The target was UDP-glucose 4-epimerase, represented by this sequence: MTISGNVSEADWSVSTEVYEAAGGFDCRIRVSHRTPKGVFAHEFKHSRVFATEREAVLEGLREGMVWIELKRANTIHV

The starting binder was an antibody Fv: VH: QVQLVQSGAEVKKPGSSVKVSCKASGGDFTDNDIHWVRQAPGQGLEWIGRIRPYNGHANYNQKFKGRATITADKSTSTAYMELSSLRSEDTAVYYCARGIEEVFGLLAYWGQGTLVTVSS VL: QIQLTQSPSSLSASVGDRVTITCSASSSIIELYWYQQKPGKAPKAWIYYGSNLQSGVPSRFSGSGSGTDYTLTISSLQPEDFATYYCQQVFNIQYTFGGGTKVEIK

Co-folded model of the target and the binder:
Amino acid sequence: MTISGNVSEADWSVSTEVYEAAGGFDCRIRVSHRTPKGVFAHEFKHSRVFATEREAVLEGLREGMVWIELKRANTIHV
Amino acid sequence: QVQLVQSGAEVKKPGSSVKVSCKASGGDFTDNDIHWVRQAPGQGLEWIGRIRPYNGHANYNQKFKGRATITADKSTSTAYMELSSLRSEDTAVYYCARGIEEVFGLLAYWGQGTLVTVSS
Amino acid sequence: QIQLTQSPSSLSASVGDRVTITCSASSSIIELYWYQQKPGKAPKAWIYYGSNLQSGVPSRFSGSGSGTDYTLTISSLQPEDFATYYCQQVFNIQYTFGGGTKVEIK
Repeated sequence: MTISGNVSEADWSVSTEVYEAAGGFDCRIRVSHRTPKGVFAHEFKHSRVFATEREAVLEGLREGMVWIELKRANTIHV
Repeated sequence: QVQLVQSGAEVKKPGSSVKVSCKASGGDFTDNDIHWVRQAPGQGLEWIGRIRPYNGHANYNQKFKGRATITADKSTSTAYMELSSLRSEDTAVYYCARGIEEVFGLLAYWGQGTLVTVSS
Repeated sequence: QIQLTQSPSSLSASVGDRVTITCSASSSIIELYWYQQKPGKAPKAWIYYGSNLQSGVPSRFSGSGSGTDYTLTISSLQPEDFATYYCQQVFNIQYTFGGGTKVEIK
């Protein structure tokens, strides 16, 4: 069973998919962002394996939201 | 070139099960999700579920949870969709479709479809 | 689960006409996809991320929209554009399709 989380606004979203893995739980993070130049979407794996599903969901969402905030502030370039 | 080839048409009785296969060729089988989508005669497209072949995890449309089972065999590059407790309204063409990494969410490649007819 | 409502469900138009079909989402979305399906054939990926044409799609096709309202436009309808067009989205691992818009030529 896959546990998921999601946070969204008008022009961006972050979602997570959590899977059982060796040593705990993996988290894959999907971010999407609509800009005047078009839609950007990217999926990546969280660097950590978490002890619980809840922690994996919450930390995955946090990382995705940090990524979105950095992109919106033009701190990261894709 | 990516191709998806499905098993042949099936005629089933209510209450039975059907298992449709989808053999992928071209590209790396484990790189992209395999989806199952059905279309009843004269009707629209309905997503059944998907499987991520690299880890074997499947996710389902909640409508089909408990009846649909999606699996993959990496050694044969083949995905399967099994639908149990068939009813007449399950009569449809069943498609497999494959995503691409560059465009998350797009069903880029489609199989030819498998007609499943459920009749008494 | 986000529902997609397409309108019209069908239309008839003449070769050369400008055709616009719409897809309305029950809540705001970022990514919207379009598919073309001809009778007896599997759907083909047509437009992604609302406005990007798949390789091989004629430039008379365009997509636009944001939030809850998206459109697919054919600037000058051609005989080969007879098909049913479906929109699709994904949210929280759930993929949903619109009900389809059948385009017929008079």

The site lay mostly on the target's β-strands, where acidic E17 and E43 and basic R28 and R30 sat among small polar residues and the more hydrophobic Y19, V39 and A41. Binder residues carry H: or L: for the heavy or light chain, each numbered sequentially, and target residues have no prefix. All structures and binding changes were computed predictions, not measurements. Each mutant was made from, and compared with, the running best, initially the starting Fv.

The model suggested that H:R52E hindered recognition of the target. In CDR-H2, H:R52 had formed salt bridges with E17 and E43 and a hydrogen bond to Y19, although it lay near the like-charged R28. The mutant could not be placed reliably, but a carboxylate facing two glutamates would probably be repelled.

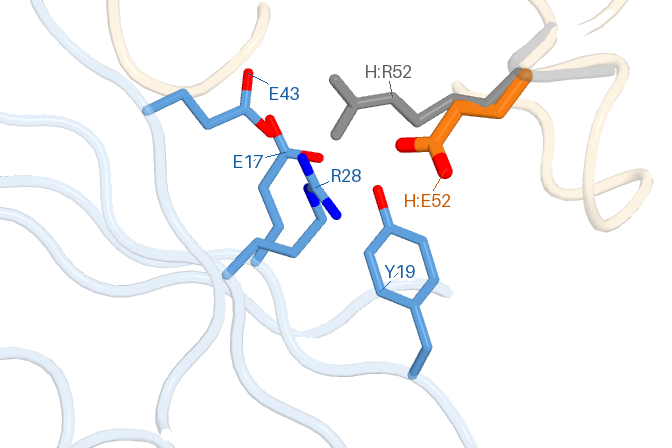
H:R52E overlaid on the earlier pose, with the old side chain gray, the new one orange, and target residues E17, Y19, R28 and E43 blue. In every panel, a dashed line is a polar contact in that particular model; the text counts only contacts that most of the models share.

For predicted binding, the pair H:R52N and H:H57Y was detrimental. Asparagine lacks the reach and charge with which arginine had engaged E17 and E43, while tyrosine enlarged a CDR-H2 ring that had rested against Y19. No dependable complex emerged, and the loss could not be assigned to either swap.

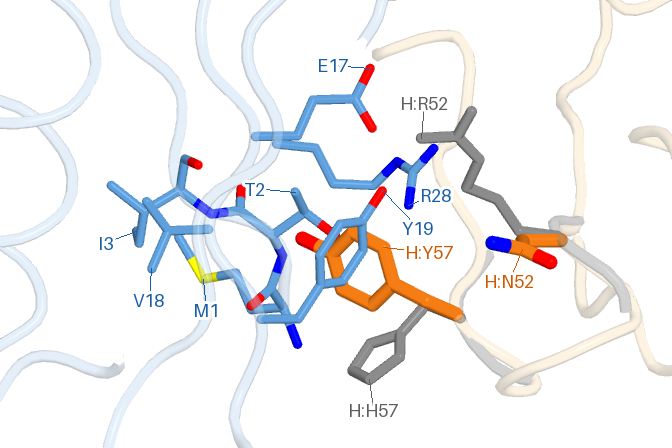
H:R52N and H:H57Y overlaid on the earlier pose near T2, E17, Y19 and R28.

In the calculations, L:Y49V appeared to compromise binding. This CDR-L2 tyrosine had covered V39 and A41. Valine is hydrophobic but short and may have failed to reach them, though the mutant's placement was too uncertain to tell.

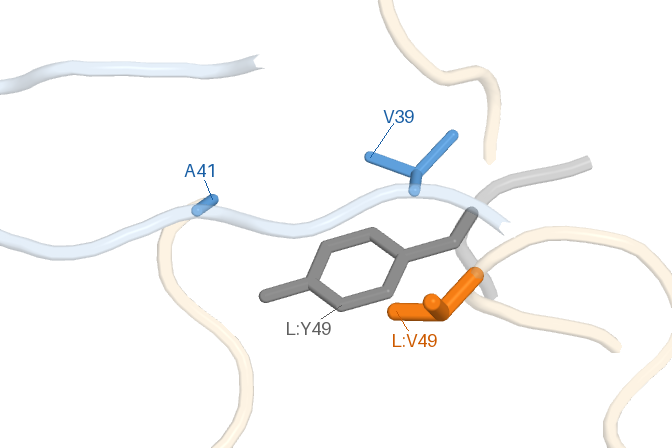
L:Y49V overlaid on the earlier pose beside V39 and A41.

Against the running best, L:I29W lowered predicted affinity. The CDR-L1 isoleucine had only grazed R34, so there was little direct contact to lose. The bulky indole may have disturbed its loop, but no trustworthy pose was available to show this.

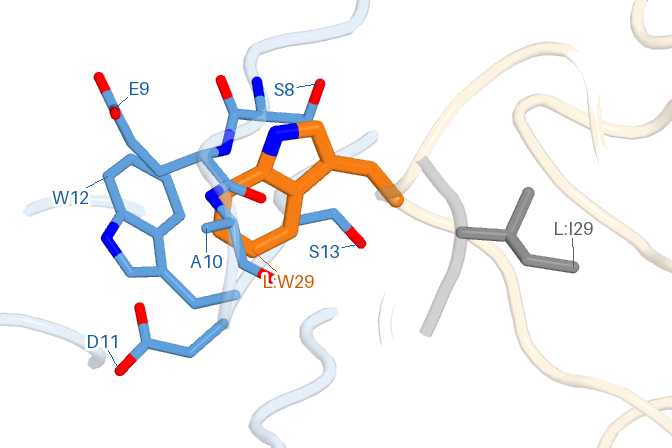
L:I29W overlaid on the earlier pose alongside S8 through S13.

The model indicated that L:I93A impaired recognition. From CDR-L3, the isoleucine had lain against T2, S4 and E17. The new contacts were unresolved, but a lone methyl group would presumably leave much of that surface uncovered.

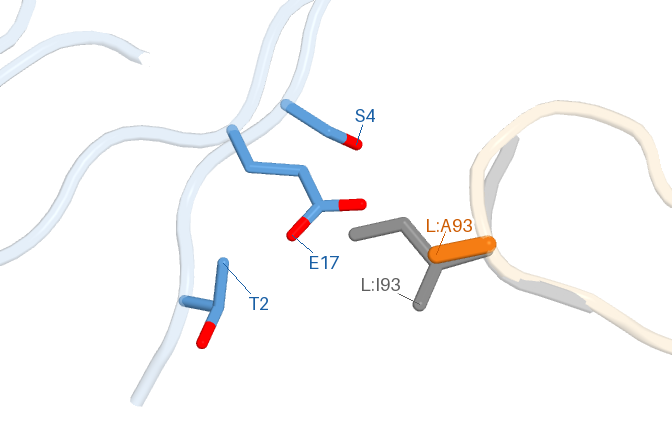
L:I93A overlaid on the earlier pose with T2, S4 and E17.

For modelled binding, L:Y33W was unfavorable. The CDR-L1 tyrosine had made only marginal contact with R30, and the mutant had no well-defined pose. The contacts did not explain this result.

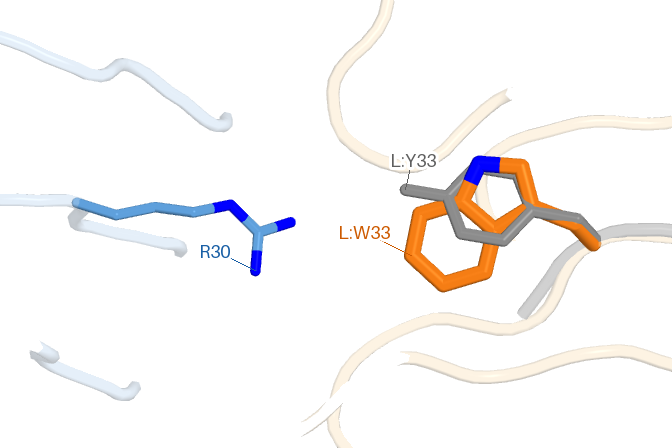
L:Y33W overlaid on the earlier pose next to R30.

Together, H:R52G and L:N92R appeared to weaken computed binding. Glycine removed the side chain that had bridged E17 and E43, and arginine replaced a CDR-L3 amide that had hydrogen-bonded to S4. Either swap could have been responsible, and the resulting geometry was uncertain.

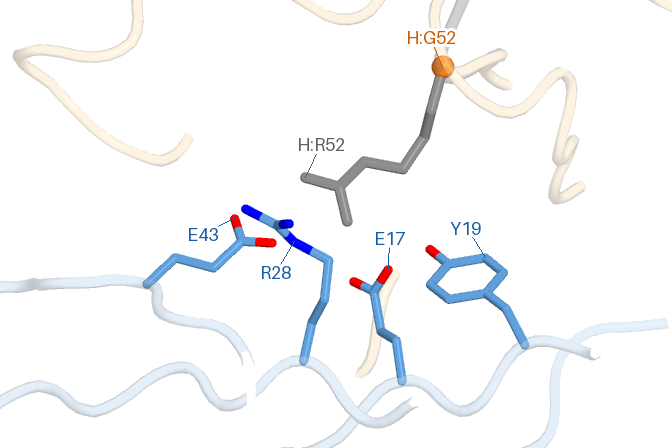
H:R52G overlaid on the earlier pose among E17, Y19, R28 and E43.

Relative to the running best, H:N59M greatly raised predicted affinity. The CDR-H2 asparagine had hydrogen-bonded to T2, whereas methionine lay against E17. Even a charged residue such as glutamate offers methylene groups, and a flexible nonpolar side chain may have suited them. Elsewhere, L:F91 gained contact with S8 and L:N92 with N6, while the hydrogen bonds from L:E31 to S32 and from L:N92 to S4 disappeared. This mutant became the running best.

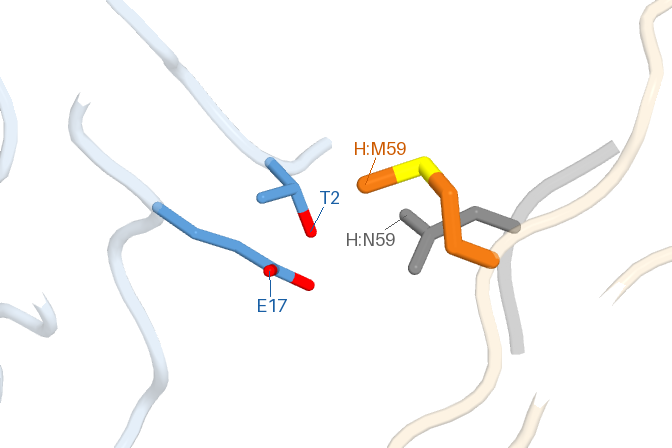
H:N59M with T2 and E17.

The model suggested that L:Y49H severely hindered recognition. Histidine kept a ring where tyrosine had met V39 and A41, but a smaller and more polar one, plausibly a poor match for two aliphatic side chains. The mutant could not be positioned with confidence.

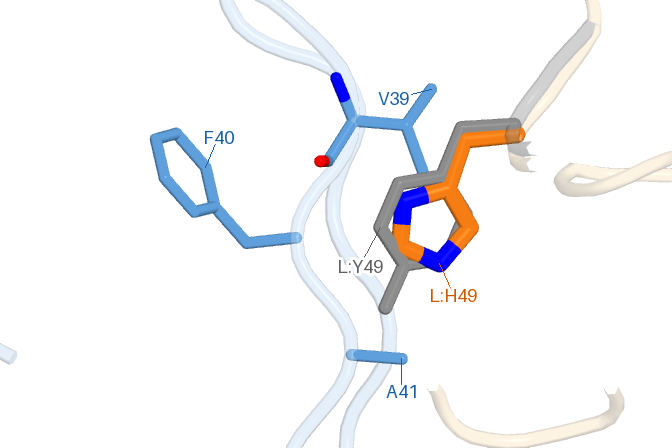
L:Y49H overlaid on the earlier pose beside V39, F40 and A41.

For predicted binding, H:F104P was beneficial. In the running best, this CDR-H3 phenylalanine had leaned on H42 and E43; proline instead met R30, A41 and E43. In addition, L:Y49 reached F40 and L:V90 reached R30. The compact ring, which restricts the backbone, may have let the loop and its neighbors settle more closely. The swap was carried forward.

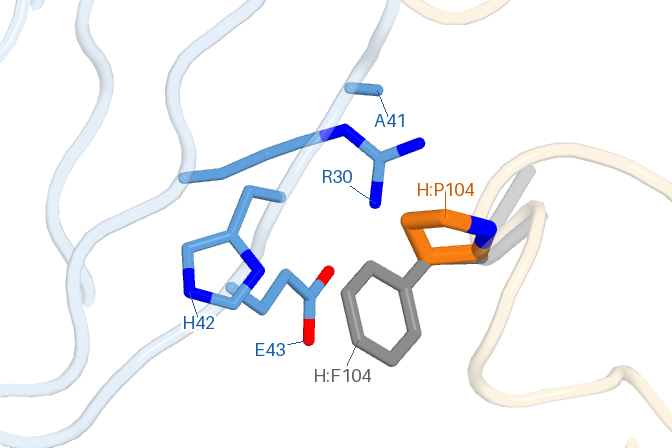
H:F104P with R30, A41, H42 and E43.

In the calculations, H:P104Q combined with L:F91S appeared to compromise binding badly. Glutamine exchanged proline's packing for a hydrogen bond to the E43 backbone. In CDR-L3, serine made no lasting contact where phenylalanine had covered N6 and S8. The contacts of L:Y49 with F40 and L:V90 with R30 also vanished. Lost packing probably outweighed the new bond, although the two swaps were not separated.

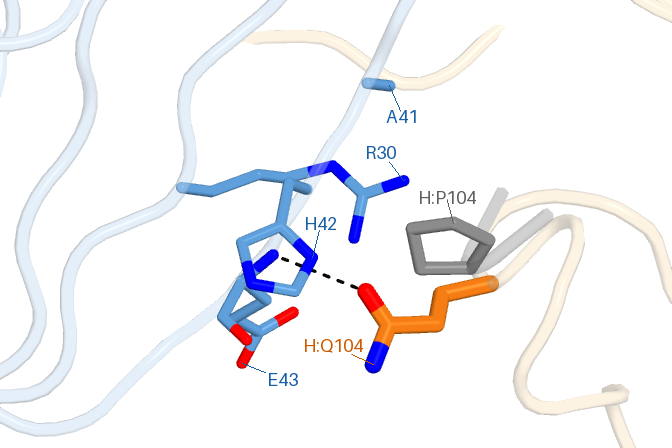
H:P104Q with R30, A41, H42 and E43.

With the running best as the baseline, H:R50T sharply lowered predicted affinity. The CDR-H2 arginine had formed a salt bridge with E17, whereas the short, uncharged threonine found no steady partner, and L:V90 lost R30. New contacts, including a salt bridge from H:D33 to R28, did not compensate, which suggested that the pairing with E17 mattered.

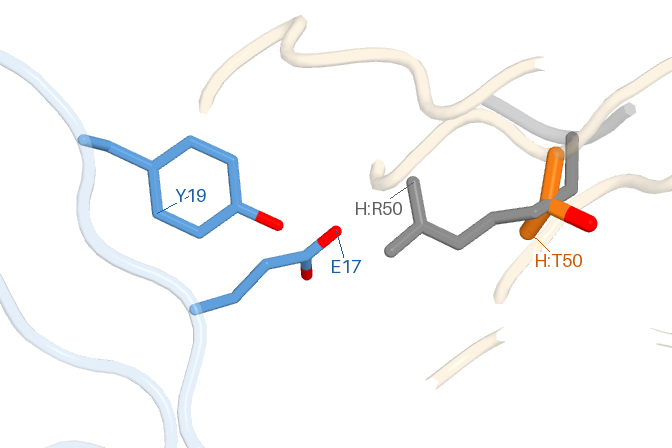
H:R50T with E17 and Y19.

The model indicated that H:G105Y with L:Y95W hindered recognition. Both original residues had only brushed R30. The new CDR-H3 tyrosine pressed against it, while the CDR-L3 tryptophan made no consistent target contact. Although L:E31 regained its hydrogen bond to S32, H:P104 lost R30 and H:R52 lost its bond to Y19. Added bulk at either position may have displaced useful contacts.

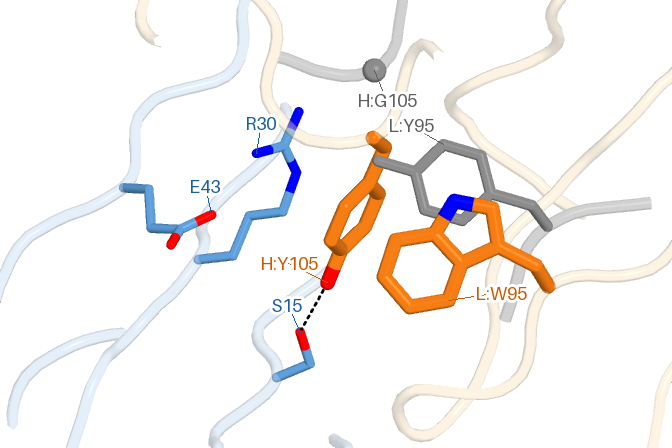
H:G105Y and L:Y95W with S15, R30 and E43.

For modelled binding, the pair H:Y54E and L:I93F was beneficial. In CDR-H2, glutamate gave up tyrosine's hydrogen bond to R28 and scarcely reached that residue. L:I93 had by then touched only E17, whereas phenylalanine spread across S15, T16, E17 and R30. Hydrogen bonds formed from H:N55 to Y19 and from H:H57 to T2, while H:R52 lost its bond to Y19, L:F91 lost S8 and L:N92 lost N6. Broader aromatic coverage was a plausible cause, but neither swap was tested alone. Both entered the running best.

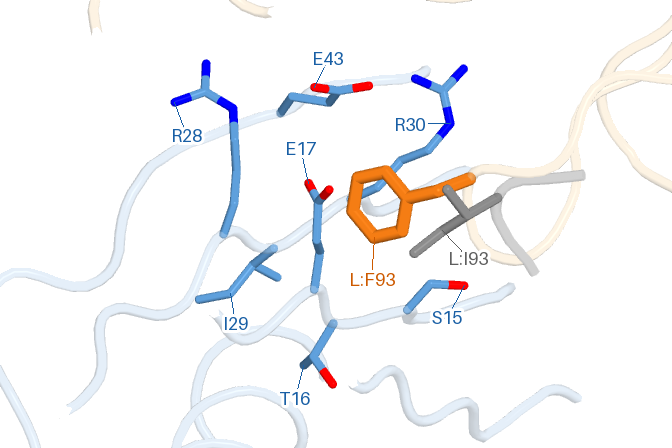
L:I93F with S15, T16, E17, R30 and neighboring target residues.

In the calculations, L:Y49L appeared to be neutral. Tyrosine had spanned V39, F40 and A41 and hydrogen-bonded to the A41 backbone; leucine retained only V39. Among other shifts, H:E54 gained a salt bridge with R28, perhaps offsetting the loss. Being longer than valine and less polar than histidine may also have helped leucine, though those swaps were made in earlier backgrounds. The running best kept its tyrosine.

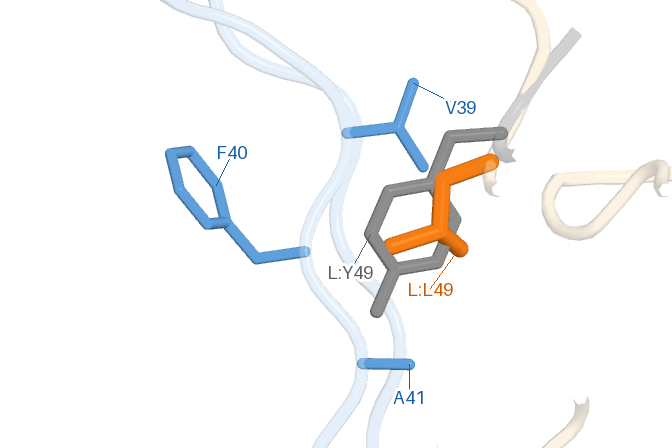
L:Y49L with V39, F40 and A41.

Against the running best, H:R52Q kept predicted affinity near baseline. The salt bridges to E17 and E43 were lost, but glutamine hydrogen-bonded to E17 and R28 and lay against Y19 and R28, while H:D33 formed a salt bridge with R28. Positive charge at this position therefore seemed dispensable in this background, given a long, neutral polar replacement. The swap was not carried forward.

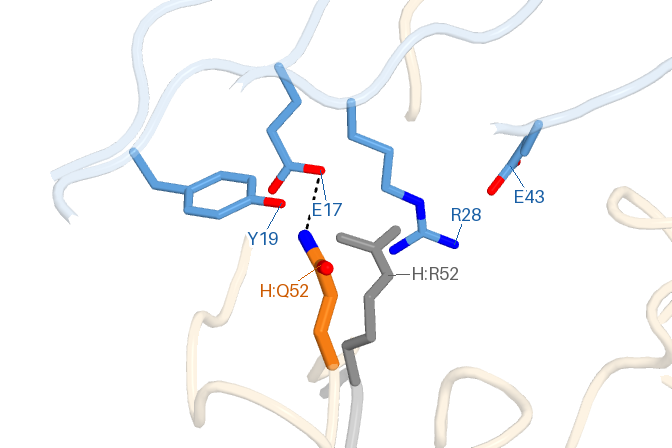
H:R52Q with E17, Y19, R28 and E43.

The best design overall carried H:Y54E, H:N59M, H:F104P and L:I93F. It had a confidently modelled interface and was predicted to bind far better than the starting Fv.

Its sequence was: VH: QVQLVQSGAEVKKPGSSVKVSCKASGGDFTDNDIHWVRQAPGQGLEWIGRIRPENGHAMYNQKFKGRATITADKSTSTAYMELSSLRSEDTAVYYCARGIEEVPGLLAYWGQGTLVTVSS VL: QIQLTQSPSSLSASVGDRVTITCSASSSIIELYWYQQKPGKAPKAWIYYGSNLQSGVPSRFSGSGSGTDYTLTISSLQPEDFATYYCQQVFNFQYTFGGGTKVEIK

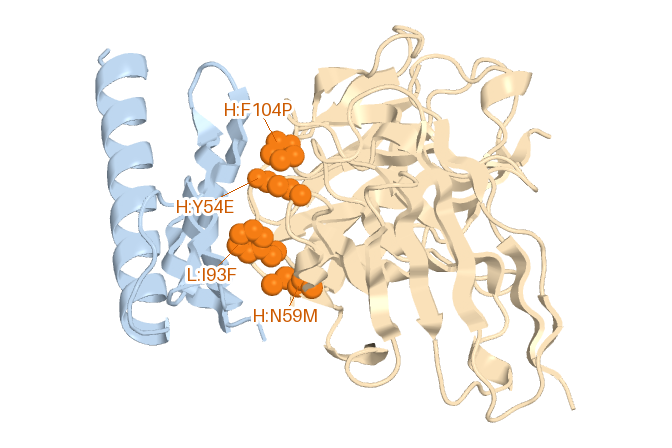
The whole final complex, with the target pale blue, the binder pale orange and side chains that differ from the start as orange spheres.

Taken together, the predictions favored a binder that surrounded E17 with both charge and packing. That meant arginine at H:50, methionine at H:59 and a long hydrogen-bond donor, arginine or glutamine, at H:52. They also favored a substantial hydrophobic residue at L:93, where alanine was unfavorable and phenylalanine was part of a beneficial pair with glutamate at H:54. Toward A41 and E43, proline was preferred at H:104, while V39 was best served by tyrosine or leucine at L:49. The best design also retained L:F91 against N6, a residue changed only in a double mutant, along with the untested L:I30 packing and the salt bridge from L:E31 to R30.

The predictions argued against threonine at H:50, an acid at H:52, and valine or histidine at L:49. They also disfavored bulky aromatics at positions that only skimmed the target, whether singly at L:29 and L:33 or jointly at H:105 and L:95.